The target was a DNA-binding protein from Acidobacteriota.

Target sequence: MNPAADWLKQAERDLAAASDSAANGHHEWAAFQAQQCAEKAVKALVQALHGTVLGHAITEILRGLPTSVPVPATLFDNAYELDKVYVMGCYRNEFASGWPADYFTEKTSRELFAHAKQVLEFCRSQIP

Starting binder sequence: QSRVRTKIFEFKTEEDQLAFAKELLAELQRLYDSGDGSEDQVEEAQLIRFKENGIWKLRVWVIN

Folding the sequences together gives this model.
């Protein structure tokens, strides 16, 4: 069993789901699926490095990586945008009515998809 | 205010590295789960095991 490969497979499925959700106008779901893709991708990388993560913040997972991992500076920008989606999801159930579905637009979901794809491709490139 | 700490521990054997990593992870998990906002609370943690120049090492990265 290869836990890193399992995480990567799940990440790829989440990205495909994000594309499907966006195509159907479900931009809230596309945003969350994009964030899940990236979170699983960075956890796959940590697993490939024989590590374990406590937490969900993609930016912090990347910041914690050994300096031998050549994380591009721009990847932190991608991760930052995706982290906002996770934070929003954590507080969703605390709103009396939830937050409106139109908070996420087609433009937003497309941008988050691209961010998640960049994170996934980087992590894949670092995992043998 | 969050603080970032990084430390590398060294071990003569992989067995000692694994045992220490397991105990440390359990303690970090406890501090992460407490959620009390104290200086001891863990917000994020990462442990990575590796071997360098014949020495077993554990890199520990923590945000309090």
């Amino acid at each position: 069993m290869n836990p890193a490969a399992d995480w990567l497979k799940q990440a790829e499925r989440d990205l495909a789901a994000a594309s499907d959700s966006a195509a159907n106008g479900h931009h809230e779901w596309a945003a969350f699926q994009a964030q899940q893709c990236a979170e699983k991708a960075v956890k796959a990388l940590v697993q490939a490095l024989h590590g374990t993560v406590l937490g969900h913040a993609i930016t912090e997972i990347l910041r914690g990586l050994p300096t031998s991992v050549p994380v591009p500076a721009t990847l932190f920008d991608n991760a930052y945008e995706l982290d906002k989606v996770y934070v929003m999801g954590c507080y969703r159930n605390e709103f009396a009515s939830g937050w409106p579905a139109d908070y996420f637009t087609e433009k937003t979901s497309r941008e988050l998809f691209a961010h998640a794809k960049q994170v996934l491709e980087f992590c894949r490139s670092q995992i043998p | 205010q969050s603080r970032v700490r990084t430390k590398i521990f060294e071990f003569k054997t992989e067995e000692d590295q694994l045992a220490f990593a397991k105990e440390l992870l359990a303690e970090l998990q406890r501090l992460y789960d407490s959620g009390d906002g104290s200086e001891d609370q863990v917000e994020e943690a990462q442990l990575i095991r590796f071997k360098e120049n014949g020495i077993w090492k554990l890199r520990v990265w923590v945000i309090n």

All structures and outcomes described here were predicted by computation, not measured.

## Variant 1: V4T and W61L

The starting binder was the first template, the design on which edits were made. Its V4, in strand 1, had no consistent target contact, while W61, in strand 3, lay against target E60, R63 and G64. Given V4T and W61L, the binder was predicted to bind worse, and neither edit was kept. No reliable complex emerged. Losing the broad indole ring may have mattered, but the edits were not separated here.

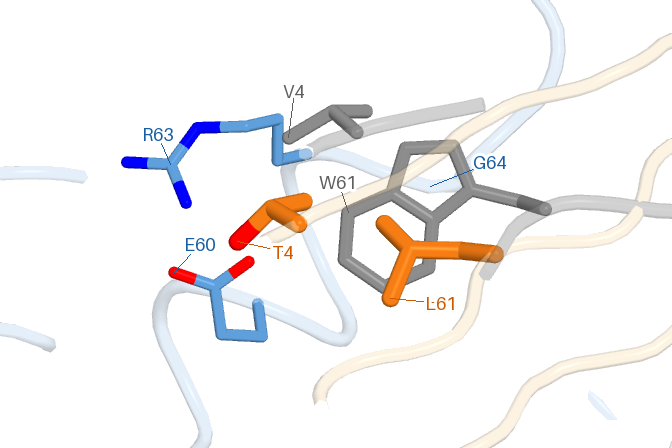
W61L and V4T are shown with target E60, R63 and G64, with old side chains in gray, new ones in orange and target residues in blue. In every panel, a dashed line is a polar contact in that particular model; only those that persist from model to model count as bonds in the text.

## Variant 2: Y32M and E44V

Binder Y32, in helix 1, touched target L54 and G55. Binder E44, in strand 2, touched target G55 and E60 and hydrogen-bonded to the A57 backbone. In the model, Y32M and E44V rendered the binder stickier, and this variant became the template. M32 kept the tyrosine's partners, V44 rested on target E60, and binder Q46 gained target V53. Removing a negative charge beside E60 probably helped.

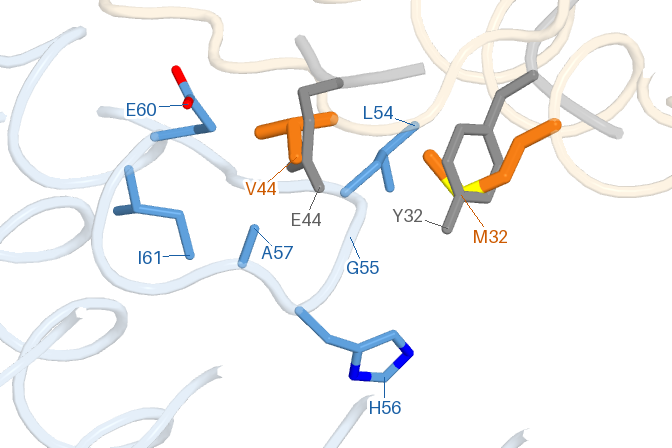
E44V and Y32M are shown with target L54 through A57, E60 and I61.

## Variant 3: V44E

V44E restored glutamate where the binder's valine touched target E60. With this edit, predicted affinity fell sharply, and the template kept V44. The binder could no longer be placed with confidence. Since M32 remained, the reversal pointed to valine as the important part of the preceding pair.

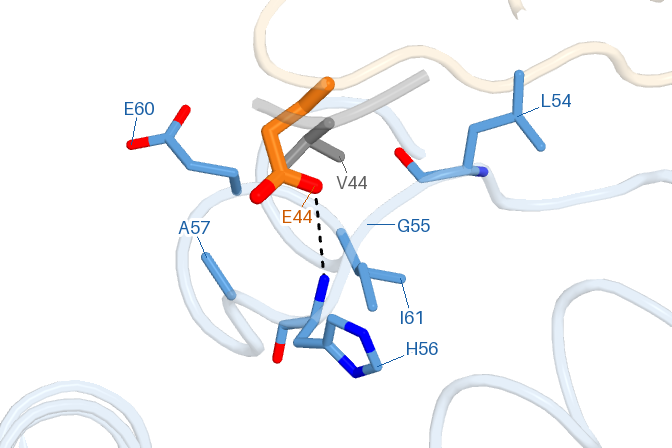
V44E is shown with target L54 through A57, E60 and I61.

## Variant 4: Q46V

Binder Q46, in strand 2, contacted target V46, V53 and G64 and hydrogen-bonded to the I61 backbone. As for Q46V, the binder ended up with better predicted binding, and the edit entered the template. The new valine sat against target V46, I61 and G64, and binder V44 also reached I61. A compact nonpolar side chain apparently suited this hydrophobic patch enough to outweigh the lost hydrogen bond.

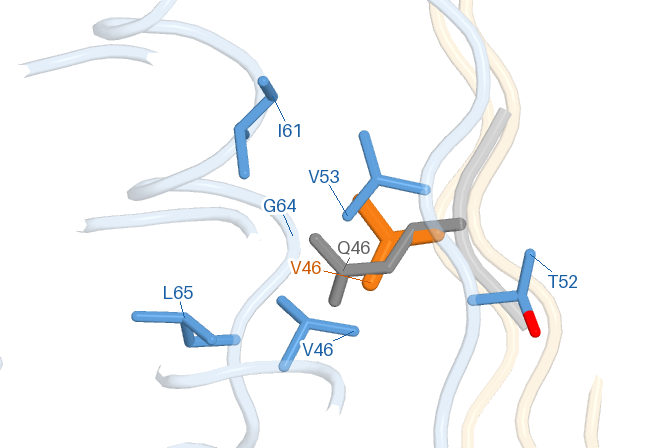
Q46V is shown with target V46, T52, V53, I61, G64 and L65.

## Variant 5: V44E beside binder V46

Binder V44 now touched both E60 and I61 of the target. Given V44E, the binder was expected to bind far worse, so the template stood. The glutamate contacted target G55, A57 and E60 and hydrogen-bonded to the H56 and A57 backbones, while binder V46 lost target I61. The added bonds probably could not repay the cost of confining a carboxylate near E60.

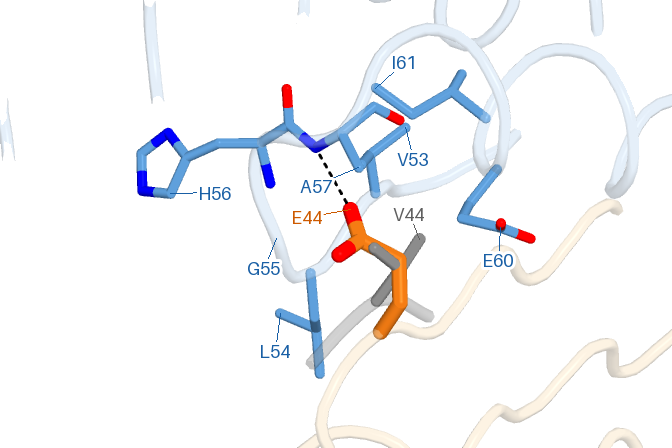
V44E is shown with target V53 through A57, E60 and I61.

## Variant 6: W61L

W61L alone replaced the binder tryptophan covering target E60, R63 and G64. The edit left the modelled binder less sticky and was not retained. Leucine still reached R63 and G64 but not E60, and binder V44 lost target I61. In this setting, the smaller side chain seemed to cover the target helix less well.

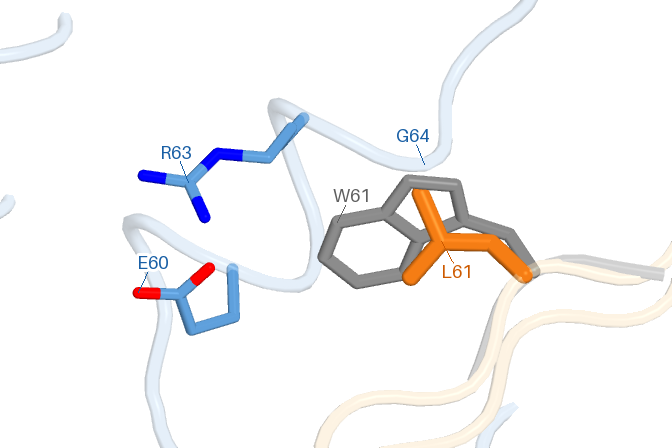
W61L is shown with target E60, R63 and G64.

## Variant 7: M32Y, V44E and I63V

Binder M32 touched target L54 and G55, V44 touched target E60 and I61, and I63, in strand 3, also met E60. Through M32Y, V44E and I63V, computed affinity dropped steeply, and the template was unchanged. Y32 and V63 preserved their predecessors' contacts, and binder I48 gained target L65. E44 again bonded to the target backbone at H56 and A57, close to E60. Its earlier results made it the likeliest cause.

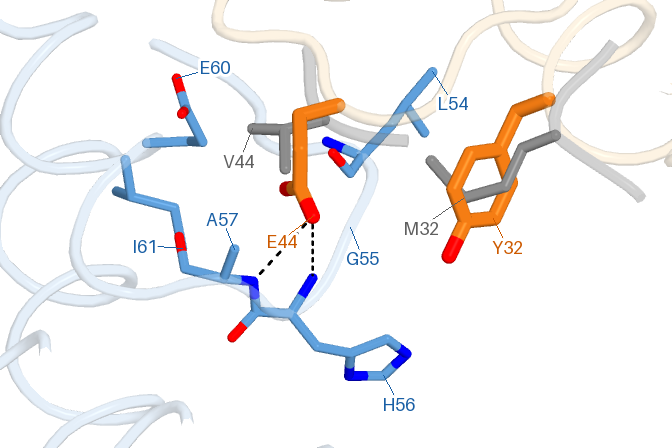
V44E and M32Y are shown with target L54 through A57, E60 and I61.

## Variant 8: M32Y, W61L and I63V

This variant combined M32Y, beside target L54 and G55, with W61L, over target E60, R63 and G64, and I63V, beside E60. The binder ended up binding better in the prediction, and all three edits joined the template.

Y32 added a hydrogen bond to target H56, L61 gave up E60, and V63 retained it. Binder I48 gained target V46 and L65, and binder R59 bonded to the target R63 backbone, although V44 lost target I61. Since W61L alone had been unfavorable, its companions apparently offset or altered its effect, perhaps through the tyrosine's bond or a resettling of the sheet.

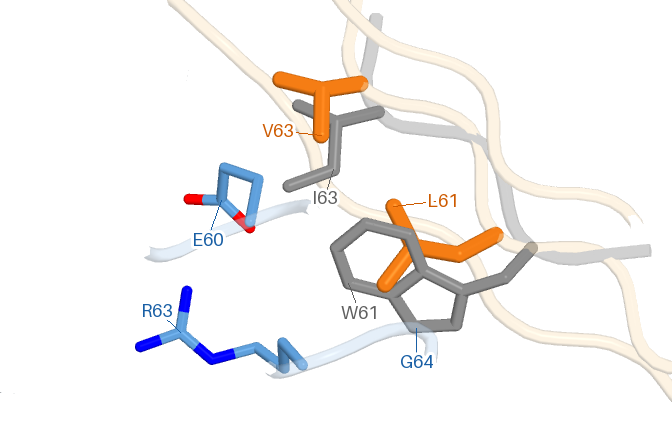
W61L and I63V are shown with target E60, R63 and G64.

## Variant 9: V4T, F9Y and R49L

In binder strand 1, V4 only grazed target E60 and F9 had no lasting contact. R49, in strand 2, shared a backbone hydrogen bond with target H50. Given V4T, F9Y and R49L, the binder was predicted to bind better and became the template. Contacts at the edited positions stayed the same, and binder I48 lost target V46, so the contacts did not explain the gain.

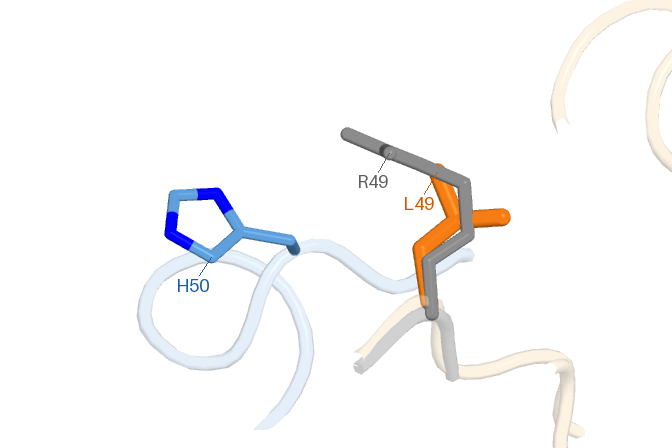
R49L is shown with target H50.

## Variant 10: Q29N, R59K and L61I

Binder Q29, in helix 1, rested on target L54, and L61 on target R63 and G64. Binder R59, in strand 3, bonded to the backbones of target R63, G64 and L65 and lay against L65 and P66. Q29N, R59K and L61I made the modelled binder far less sticky and were dropped.

N29 scarcely reached L54, and K59 touched G64 but lost the bond to it, along with the packing on L65 and P66. The isoleucine kept leucine's partners, and binder I48 regained target V46. Lysine probably could not reproduce arginine's spread of hydrogen bonds, though the other edits may have contributed.

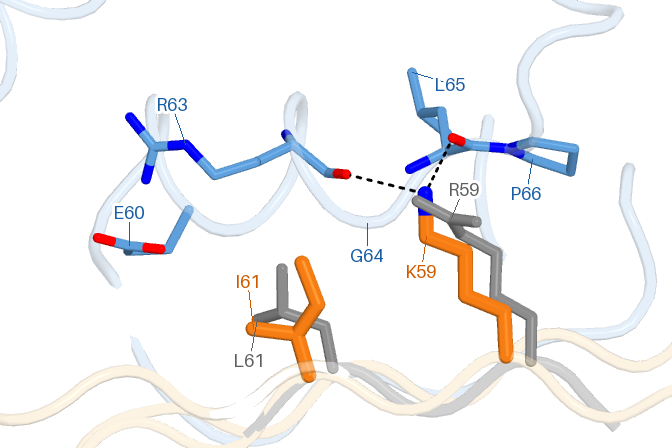
R59K and L61I are shown with target E60 and R63 through P66.

## Variant 11: E43L, V46A and R59K

Binder E43, in strand 2, brushed target L54 and G55. Binder V46 met target V46, I61 and G64, while R59 held the target backbone from R63 to L65. With E43L, V46A and R59K, predicted affinity fell greatly, and the template stood. No dependable pose was found. Alanine may have underfilled the hydrophobic patch while lysine weakened the backbone bonding.

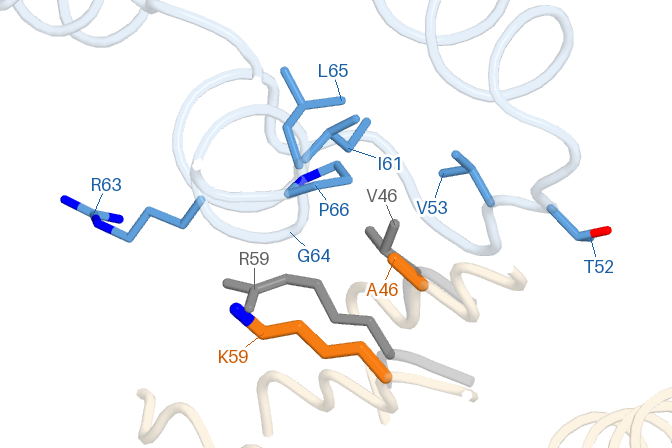
V46A and R59K are overlaid on the template's pose, with target T52, V53, I61 and R63 through P66.

## Variant 12: L47Y, L61Y and V63N

Binder L47, in strand 2, paired its backbone with target T52, while L61 touched target R63 and G64 and V63 touched target E60. As for L47Y, L61Y and V63N, predicted binding ended up worse, and none was kept.

Y47 added packing against T52, Y61 hydrogen-bonded to E60, N63 stayed on E60, and binder I48 gained target G51. However, in binder helix 1, L25 lost target T52 and L54, and Q29 lost L54. The larger rings may have won local contacts by displacing that helix.

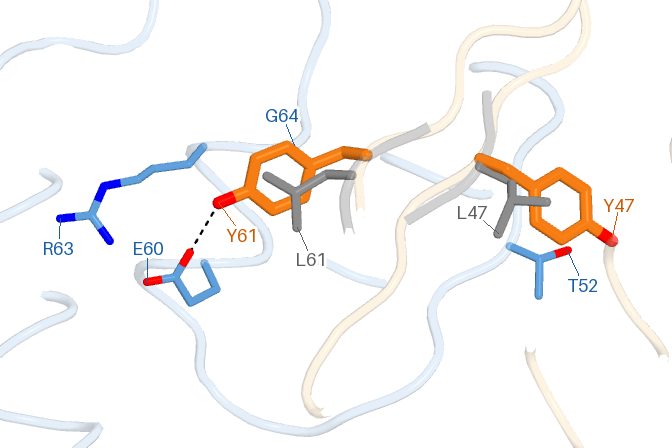
L61Y and L47Y are shown with target T52, E60, R63 and G64.

## Variant 13: T4A, V44I and I48N

Binder T4 skimmed target E60, V44 rested on it, and I48, in strand 2, lay against target L49, L65 and P66. Given T4A, V44I and I48N, the binder was expected to bind much worse, and the template was retained. Its placement was uncertain. A polar amide among those nonpolar target residues was a plausible cause, as was extra bulk at binder position 44.

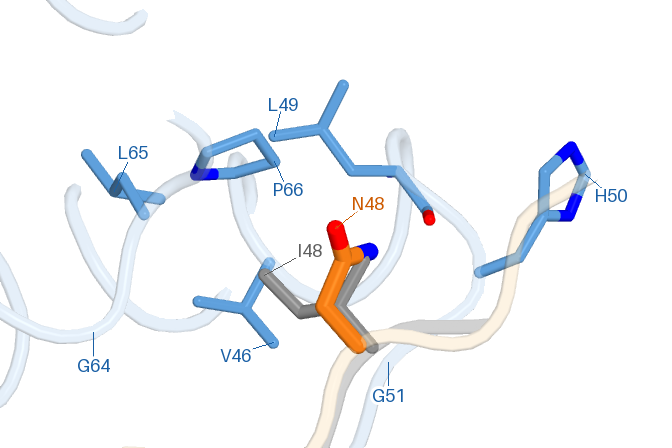
I48N is overlaid on the template's pose, with target V46, L49 through G51 and G64 through P66.

## Variant 14: V46L

V46L lengthened the binder side chain that met target V46, I61 and G64. It rendered the binder less sticky in the model, so valine stayed. Leucine kept target V46 and G64 but lost I61, and binder R59 and L61 both lost their contact with target R63. The site seemed too tight for leucine to fit without disturbing the neighboring strand.

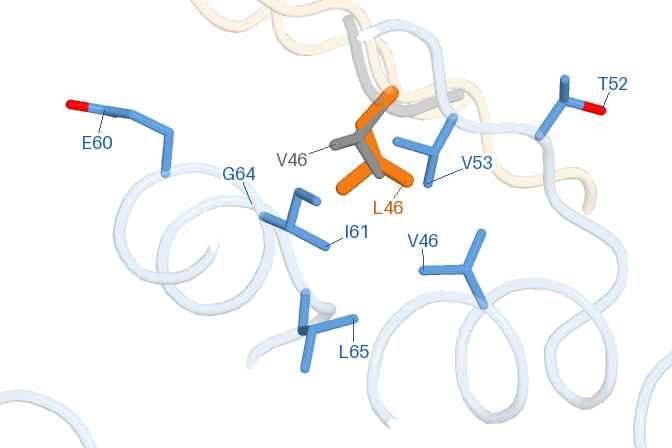
V46L is shown with target V46, T52, V53, E60, I61, G64 and L65.

## Variant 15: V44W, A45Y and V46L

Along binder strand 2, V44 touched target E60, A45 touched target L54 and paired with its backbone, and V46 occupied the patch around target I61. Through V44W, A45Y and V46L, computed affinity declined sharply, and the edits were discarded. No trustworthy complex was obtained. Enlarging consecutive residues probably kept the strand from approaching closely enough to pair.

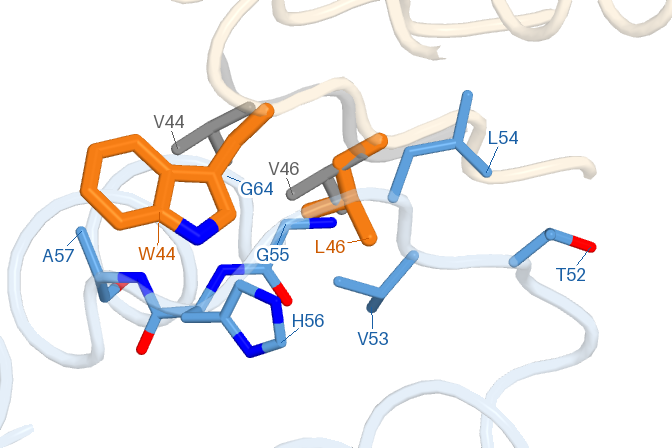
V46L and V44W are overlaid on the template's pose, with target T52 through A57 and G64.

## Variant 16: E43G, I48K and L61I

Binder E43 grazed target L54 and G55, I48 met target L49, L65 and P66, and L61 met target R63 and G64. With E43G, I48K and L61I, the binder ended up far weaker in predicted binding, leaving the template in place. The bound arrangement was unresolved. Lysine would have brought charge into a hydrophobic site, and glycine may have loosened the strand.

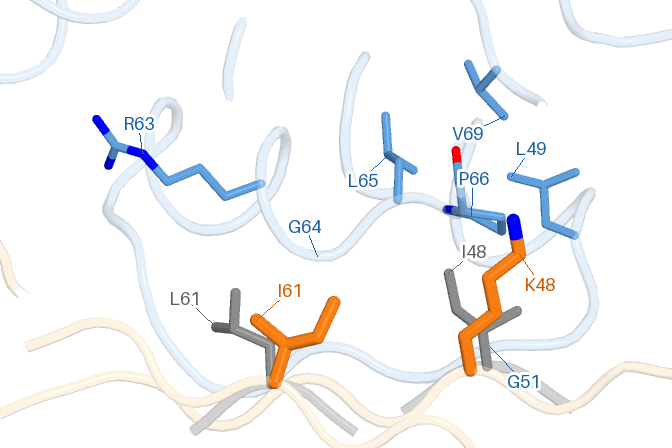
I48K and L61I are overlaid on the template's pose, with target L49, G51, R63 through P66 and V69.

## Variant 17: E43R, I48F and V63Q

Binder E43 lay at the fringe of target L54 and G55, I48 against target L49, L65 and P66, and V63 against target E60. Given E43R, I48F and V63Q, the binder was predicted to bind worse, and the edits were set aside.

R43 remained peripheral, Q63 kept E60, and F48 additionally reached target V46 and G51. Meanwhile binder V46 lost target V46 and I61, and binder L49 lost its backbone bond to target H50. The ring may have wedged that end of the strand away.

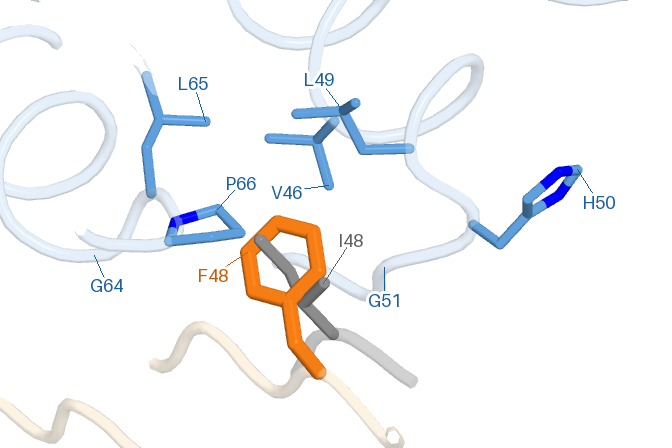
I48F is shown with target V46, L49 through G51 and G64 through P66.

## Variant 18: V44Y

V44Y put an aromatic ring where the binder's valine touched target E60. It left the modelled binder much less sticky, and the template kept valine. No reliable pose was available to inspect. Because tyrosine is uncharged, the result suggested that this position was limited by size as well as charge.

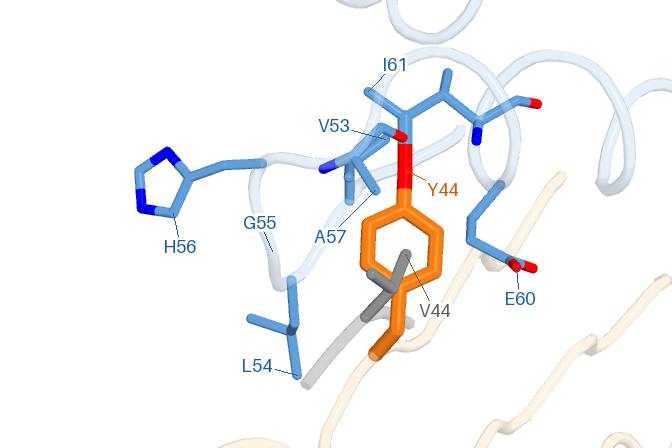
V44Y is shown with target V53 through A57, E60 and I61.

## Variant 19: Y32Q, E43V and L47A

Binder Y32 covered target L54 and G55 and bonded to H56, E43 brushed L54 and G55, and L47 paired with target T52. Through Y32Q, E43V and L47A, predicted affinity fell steeply, and none was adopted.

Q32 kept only L54, V43 stayed marginal, and A47 preserved the backbone bond. Binder I48 gained target G51, but R59 lost its bond to target R63 and its packing on L65. Losing the tyrosine probably hurt, and alanine may have given the strand less support.

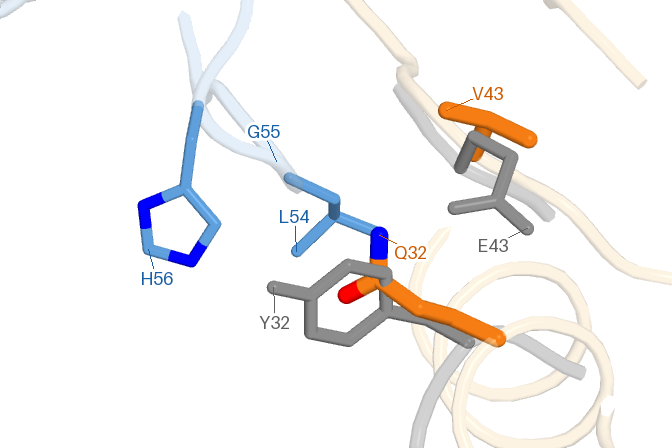
Y32Q and E43V are shown with target L54, G55 and H56.

## The final design

Variant 9 was the best overall, with far better predicted binding than the start. It carried V4T, F9Y, E44V, Q46V, R49L, W61L and I63V, with the original Y32 restored.

Final binder sequence: QSRTRTKIYEFKTEEDQLAFAKELLAELQRLYDSGDGSEDQVEVAVLILFKENGIWKLRVLVVN

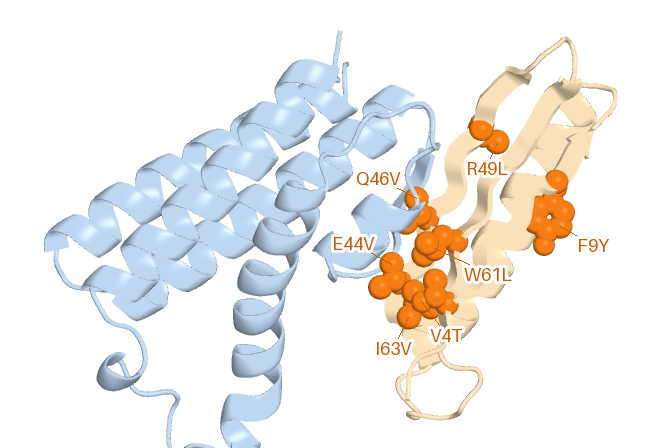
The final complex is shown with the target in pale blue, the binder in pale orange and side chains that differ from the start as orange spheres.

## What the predictions favored

The predictions favored a binder strand paired with the target backbone, joining binder positions 45, 47 and 49 to target L54, T52 and H50. Between these, they favored modest nonpolar side chains: valine at 44 beside target E60, valine at 46 against target V46, I61 and G64, and isoleucine at 48 against target L49, L65 and P66. The valines had the firmest support, since single edits disfavored glutamate and tyrosine at 44, and glutamine and leucine at 46. Polar, charged and aromatic replacements at 48 fared poorly, though always alongside other edits.

On one flank, the favored binder kept L25, Q29 and Y32 against target L54, with the tyrosine bonded to H56. On the other, it kept arginine at 59 for the target backbone from R63 to L65. Support for these came from contacts and combined edits. Binder L61 and V63 covered the target helix, but leucine was favored over tryptophan only in company with Y32 and V63. Above all, the predictions argued against an acid at binder position 44, and against bulk that added local contacts at the expense of strand pairing or neighboring packing.